User: How does a binder grip a site where greasy isoleucine and leucine side chains lie beside positively charged lysine and arginine? The target is a four-helix bundle copper-binding protein from Bacteroidota, and the design is a 72-residue minibinder.

Target: MKNSAMIEACLACFAACEMCATECIKMISADHLRCIALCRDCAEICALCIKLEQRDSEFSHDVMQLCVESCTACAAECEKFAAHHDHCRECAEVCRKCASECQAA

Starting binder: GLSREEAKEILVKYAEAHGYSEEEVEEFIKAEGLTDEDIRKLGEIVEQAPEVEIEIFLEMARRLREQAAAAQ

Modelled complex:
């Protein structure tokens, strides 16, 4: 597996973001709409990062940079709710690590 | 808060912006079994965030009724 540390971080981030978006939807509140949107986008971008890196795509580096941006924004939004919601805290931590791994790659 | 009527007017306007008729909103309310309180809550969400994506809104509505059913 190419770049396994980055790939493992993207897999974890994909899973955490999907769960966080779903749990935030269940809160039925406008306060979490930005978190939901960012988590859904971040999950899509993380999945794309994994695919392009394993394909040796000429666009893999560009998508990694997008992943840094999306995971950073998602983490910042999730952190607003981290004190009261474990799924937001966990998602933020995973997103921060994913951004770090994509930056270093 | 919003009255049930105010919330419904907001929801109809939102639905029409997404290509649904008032009749389709009425059918959705009936089919999902949305109570007056559910309608007020969904209306408040749309009032606060009229740009909410329709897919997210529909998922919230579905989850609202699942939560109410589980509480029985």
């Amino acid at each position: 597996m190419k770049n396994s540390a980055m790939i493992e971080a993207c897999l974890a981030c994909f899973a955490a973001c999907e769960m966080c978006a779903t749990e935030c939807i269940k809160m039925i509140s406008a306060d979490h709409l930005r978190c939901i949107a960012l988590c859904r986008d971040c999950a899509e971008i993380c999945a794309l990062c994994i695919k392009l890196e394993q394909r040796d795509s000429e666009f893999s580096h560009d998508v990694m940079q997008l992943c840094v941006e999306s995971c950073t924004a998602c983490a910042a939004e999730c952190e607003k709710f981290a004190a009261h919601h474990d799924h937001c805290r966990e998602c933020a931590e995973v997103c921060r690590k994913c951004a770090s791994e994509c930056q270093a790659a | 808060g919003l009255s049930r009527e105010e919330a419904k007017e907001i929801l109809v306007k939102y639905a029409e912006a997404h290509g649904y008729s008032e009749e389709e909103v009425e059918e959705f309310i009936k089919a999902e079994g949305l109570t007056d309180e559910d309608i007020r809550k969904l209306g408040e969400i749309v009032e606060q965030a009229p740009e909410v994506e329709i897919e997210i809104f529909l998922e919230m509505a579905r989850r609202l009724r699942e939560q109410a059913a589980a509480a029985q």

Advisor: It has to cover the nonpolar surface while accommodating the charges. Here the binder's third and fourth helices and their connecting loop meet target Ile25, Ile28, Ala30, Leu33 and Ile36, bordered by target Lys26 and Arg40. All structures and outcomes here are computed predictions, not laboratory measurements. Each variant is compared with the parent, the best design so far, and residues are the binder's unless marked as the target's.

User: What does Lys41Glu/Met60Tyr do?

Advisor: Predicted affinity decreases sharply. In the parent, Lys41 on helix 3 rests against target Ile28, and Met60 on helix 4 nestles among target Ile25, Ile28 and Leu33. The variant has no reliable placement. A rigid tyrosine may fit poorly where flexible methionine sits, but the charge reversal could also matter.

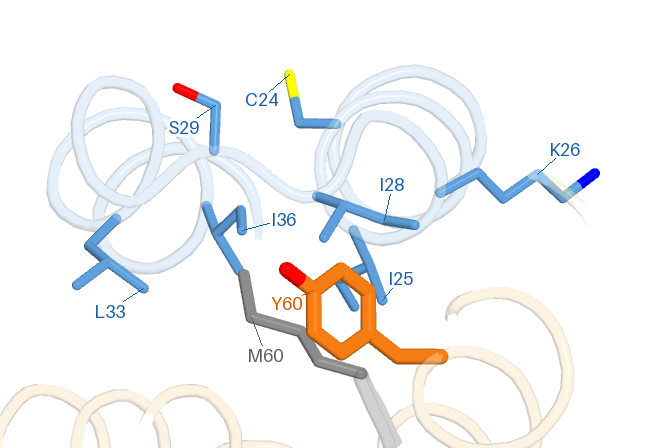
Met60Tyr, with the old side chain gray, the new one orange, and target residues including Ile25, Ile28 and Leu33 blue. These views use one predicted model apiece and draw its polar contacts as dashes; the text goes by what most predictions agree on, which may be fewer bonds.

User: And Ile45Tyr/Glu59Asp/Gln67Glu?

Advisor: It is a far poorer predicted binder. The parent's Ile45 touches target Ile28, Glu59 lies against target Ile25, and Gln67 hydrogen-bonds to the backbone of target Lys26. Glutamate cannot donate that bond, though without a dependable model of the complex the cause stays open.

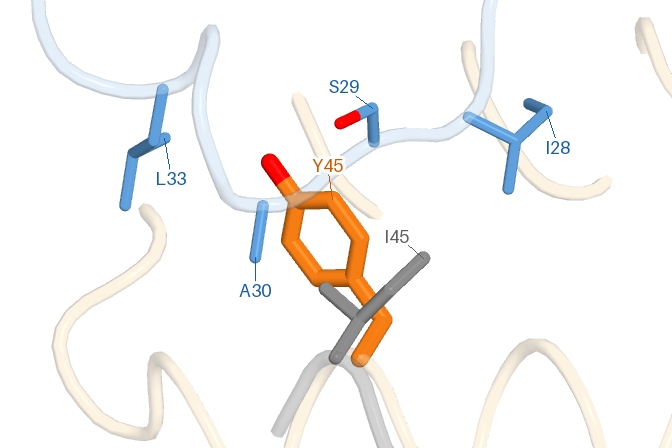
Ile45Tyr beside target Ile28, Ser29, Ala30 and Leu33.

User: What about Gln48Asn/Arg63Glu/Gln67Glu?

Advisor: Computed binding goes down. Gln48 leans on target Ala30, which the shorter asparagine only grazes. Glu63 removes a positive charge near target Lys26 and contacts both it and target Ile28, but Glu67 loses the backbone hydrogen bond. The losses may outweigh any electrostatic relief.

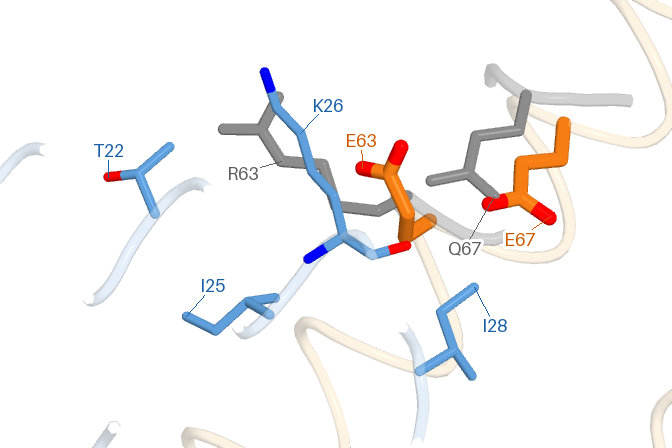
Arg63Glu/Gln67Glu near target Ile25, Lys26 and Ile28.

User: How does Ile45Phe/Glu55Tyr/Glu59Lys fare?

Advisor: It is far inferior by the score, and its position on the target is uncertain. It removes the acid through which Glu55 forms a salt bridge with target Arg40, enlarges the side chain facing target Ile28, and reverses a charge beside target Ile25. Any of these could contribute.

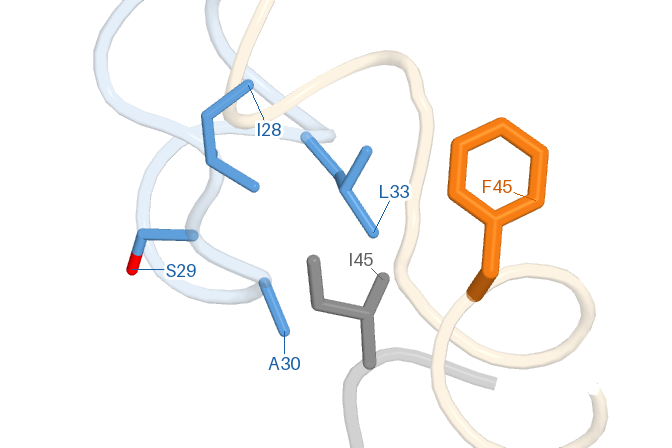
Ile45Phe, overlaid on the parent's pose, with target Ile28, Ala30 and Leu33.

User: What happens with Lys41Phe/Arg63Gln?

Advisor: The pair is predicted to be harmful. Phe41 loses lysine's steady contact with target Ile28, while Gln63 lies against target Lys26 and Ile28. Neither replacement of Arg63 has brought a net gain despite removing a like charge, although companion edits could mask a benefit.

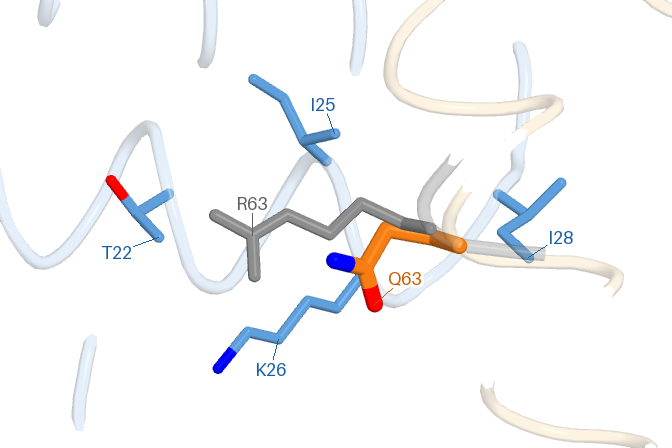
Arg63Gln near target Ile25, Lys26 and Ile28.

User: And His18Asn/Ile56Val?

Advisor: Predicted affinity increases, and this variant becomes the parent. Valine, a carbon smaller, keeps isoleucine's contacts with target Ile36 and Arg40. Position 18, on helix 1, has no lasting target contact before or after. Glu53 now approaches the like-charged target Asp41, so the contacts do not explain the gain.

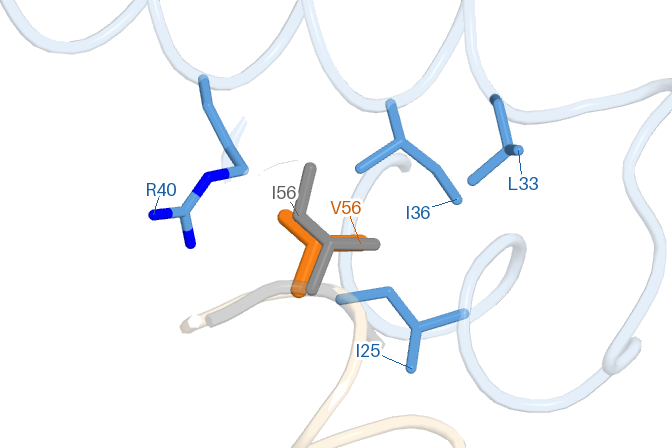
Ile56Val among target Ile25, Leu33, Ile36 and Arg40.

User: What does Glu53Phe/Val56Ile do?

Advisor: Computed binding goes down steeply, leaving no trustworthy bound arrangement. In the parent, Glu53 reaches from the loop to form a salt bridge with target Arg40, which phenylalanine cannot do. Restoring isoleucine against target Ile36 may cost something too.

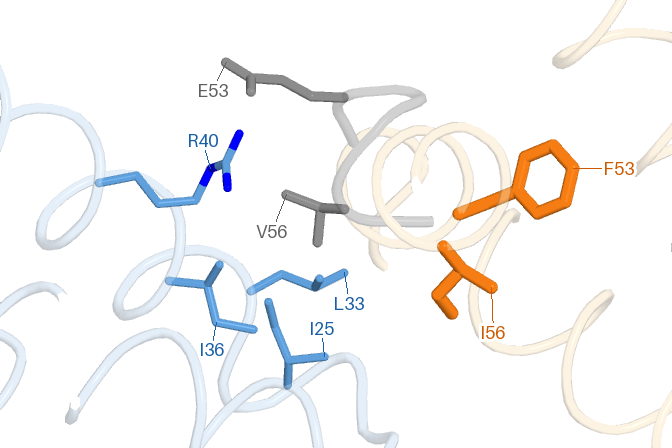
Glu53Phe/Val56Ile, overlaid on the parent's pose, with target Leu33, Ile36 and Arg40.

User: How about Met60Tyr/Gln67Trp?

Advisor: This is a much poorer predicted binder. Aromatic rings replace both the methionine in the target's nonpolar cluster and the glutamine bonded to the backbone of target Lys26. Crowding is plausible, but the modelled complex is too uncertain to show it.

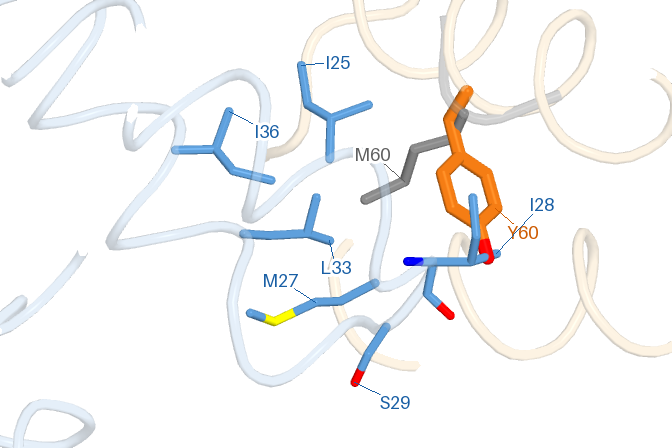
Met60Tyr, superimposed on the parent's pose, with target Ile25, Ile28 and Leu33.

User: And Lys41Arg/Glu53Gly?

Advisor: Predicted affinity decreases greatly, with no settled docking. Arginine keeps the charge beside target Ile28 but has a broader tip. Glycine gives up the salt bridge to target Arg40 and may loosen the loop.

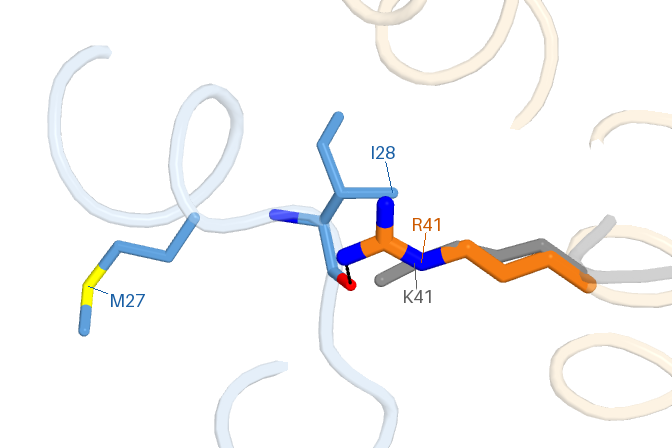
Lys41Arg beside target Met27 and Ile28.

User: What comes of Ala49Met/Leu64Phe?

Advisor: It is far inferior by the score. The parent's Ala49, in the loop, just brushes target Leu33, and Leu64 sits against target Ile28. Both edits add bulk, perhaps more than fits, and the variant cannot be placed with confidence.

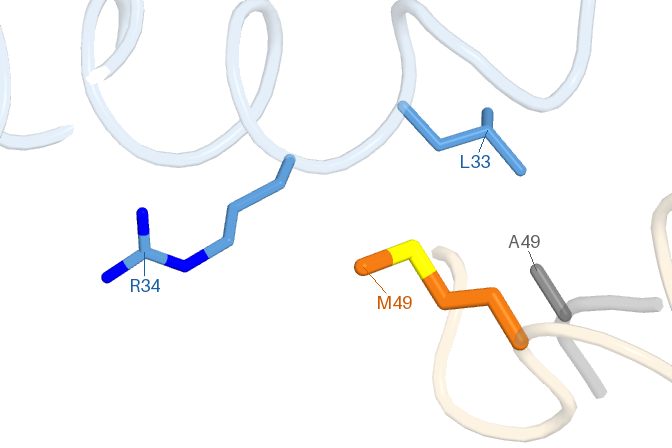
Ala49Met near target Leu33 and Arg34.

User: What about Glu55His/Glu59Ala/Leu64Trp?

Advisor: Together they are predicted to be very harmful. Glu55's charge pairing with target Arg40 is removed, the side chain on target Ile25 is cut short, and a large ring replaces the leucine on target Ile28. No reliable structure emerges to separate these effects.

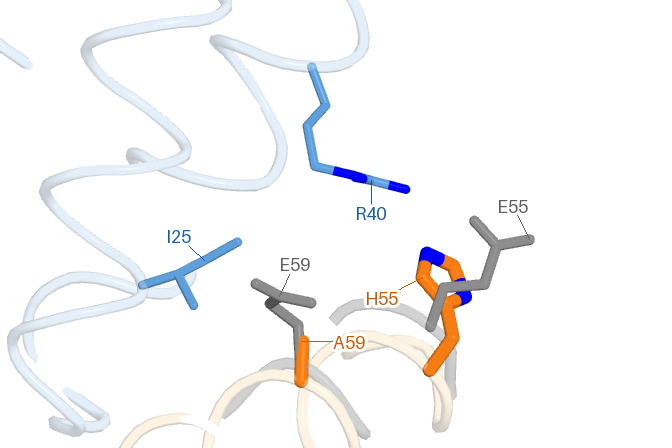
Glu55His/Glu59Ala, overlaid on the parent's pose, with target Ile25 and Arg40.

User: And Leu64Ile?

Advisor: Computed binding goes up, and the edit is carried forward. Isoleucine contacts target Ile28 as leucine does, but branches nearer the backbone, which may improve the fit without adding bulk. Elsewhere, Glu53 is no longer close to target Asp41, and Gln67 exchanges its hydrogen bond for simple contact with target Lys26. That bond therefore seems dispensable.

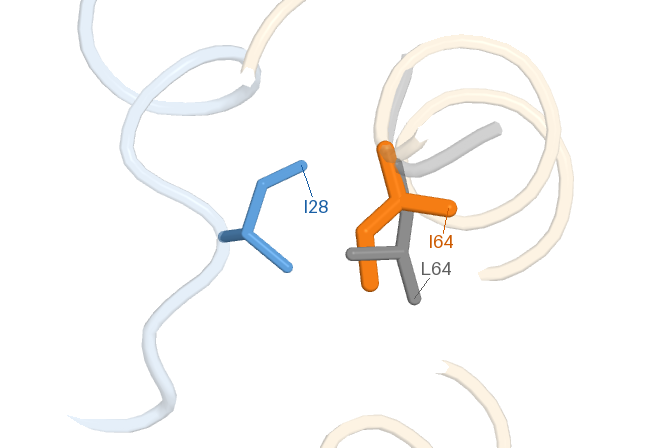
Leu64Ile beside target Ile28.

User: How does Gln48Tyr/Ile64Leu/Gln67Trp compare?

Advisor: It is a far poorer predicted binder, with an unresolved binding mode. It undoes the favorable edit against target Ile28 and puts large rings where glutamines meet target Ala30 and Lys26. The reversal probably accounts for part of the drop.

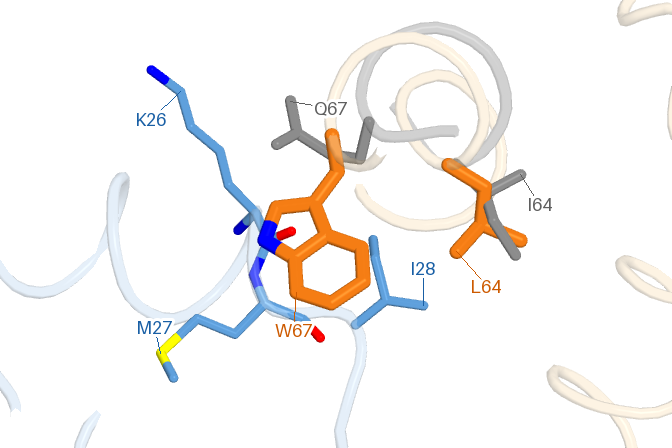
Ile64Leu/Gln67Trp, superimposed on the parent's pose, with target Lys26, Met27 and Ile28.

User: What does Lys41Arg/Val52Ile/Glu53Val do?

Advisor: Predicted affinity decreases sharply. In the parent, these positions meet target Ile28, Leu33 and Arg40, respectively; the variant finds no convincing position. Losing the acid at 53 again accompanies a large drop, though never as a lone edit.

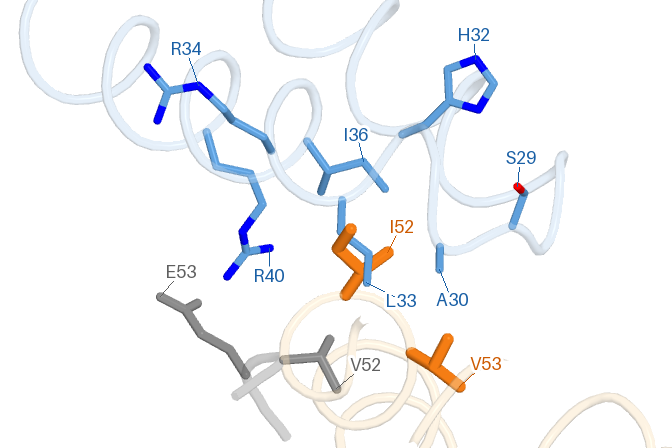
Val52Ile/Glu53Val, overlaid on the parent's pose, with target Leu33, Ile36 and Arg40.

User: And Met60Leu?

Advisor: This edit alone is predicted to be very harmful. Methionine spans target Ile25, Ile28 and Leu33, whereas the leucine variant has no dependable placement. Leucine is also nonpolar, so the cluster probably needs methionine's slender, flexible reach, which tyrosine lacks as well.

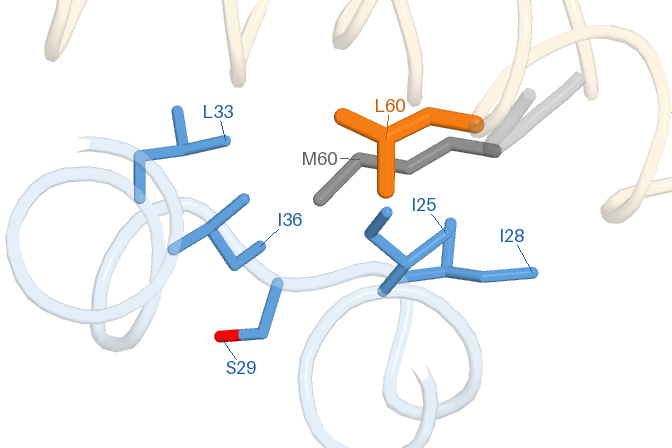
Met60Leu among target Ile25, Ile28, Leu33 and Ile36.

User: What about Ala49Ser/Glu53Asp/Ala69Glu?

Advisor: It is superior by the score and becomes the parent. Ser49 keeps a light touch on target Leu33 and also brushes target Ala30. Asp53 stays negative but only grazes target Arg40, losing the salt bridge. Position 69 has no steady target contact in either form. These contacts do not explain the gain, but they suggest the bridge from 53 is not essential.

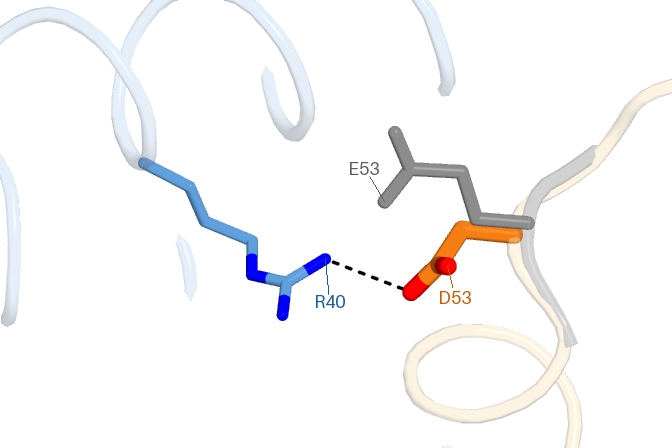
Glu53Asp beside target Arg40.

User: How does Gly43Ala/Met60Tyr fare?

Advisor: Computed binding goes down a long way, and the docking is uncertain. Gly43 makes no consistent target contact in the parent, so suspicion falls on losing methionine from the nonpolar cluster, although an effect of alanine on the fold cannot be excluded.

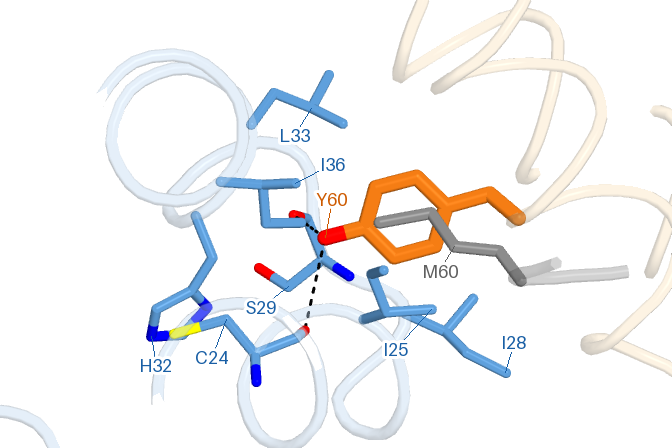
Met60Tyr among target Ile25, Ile28, Leu33 and Ile36.

User: And Lys41Gln/Ile45Phe?

Advisor: It is a much poorer predicted binder, without a credible bound structure. The parent's Lys41 touches target Ile28, and Ile45 lies across target Ile28, Ser29 and Ala30. A ring at 45 may be too bulky there, consistent with the earlier aromatic variants, though none isolates it.

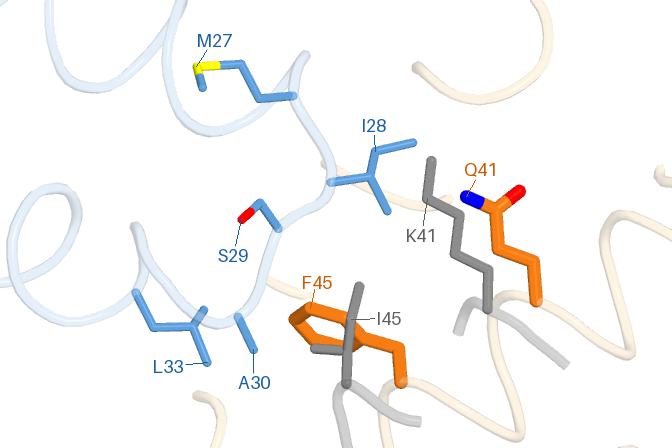
Lys41Gln/Ile45Phe near target Met27, Ile28, Ser29 and Ala30.

User: Which design is best overall?

Advisor: The one carrying His18Asn/Ala49Ser/Glu53Asp/Ile56Val/Leu64Ile/Ala69Glu. It is a far better predicted binder than the start, with a confidently modelled interface.

Final binder: GLSREEAKEILVKYAEANGYSEEEVEEFIKAEGLTDEDIRKLGEIVEQSPEVDIEVFLEMARRIREQAEAAQ

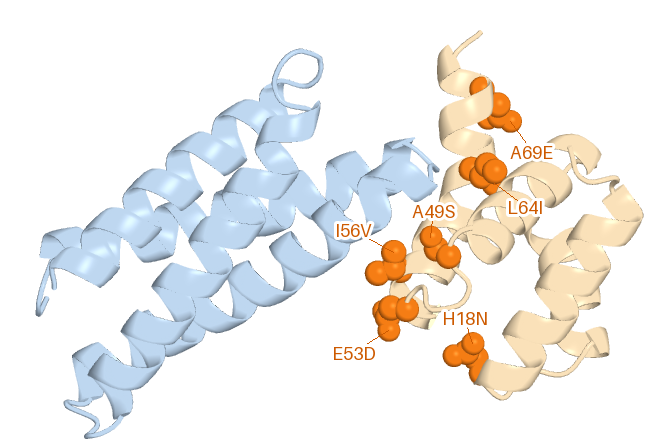
The final complex, with the target pale blue, the binder pale orange, and side chains that differ from the start as orange spheres.

User: So what does this target want from a binder?

Advisor: The predictions favor closely fitted, nonaromatic side chains over its nonpolar patch. The clearest evidence supports flexible Met60 among target Ile25, Ile28 and Leu33, and branched Ile64 against target Ile28; leucine is inferior at both. Around them, Ile45 covers target Ile28 through Ala30, Val52 meets target Leu33, and Val56 meets target Ile36 and Arg40.

At the rim, the predictions favor keeping long polar side chains: Lys41 on target Ile28, Gln48 on target Ala30, Glu59 on target Ile25, and Arg63 and Gln67 on target Lys26. They also favor retaining the acids at 53 and 55, though the final interface does not appear to rest on salt bridges, and avoiding aromatic replacements at contact positions, especially 45, 60, 64 and 67. These rim, acid and aromatic preferences come from combined edits, so each is less certain.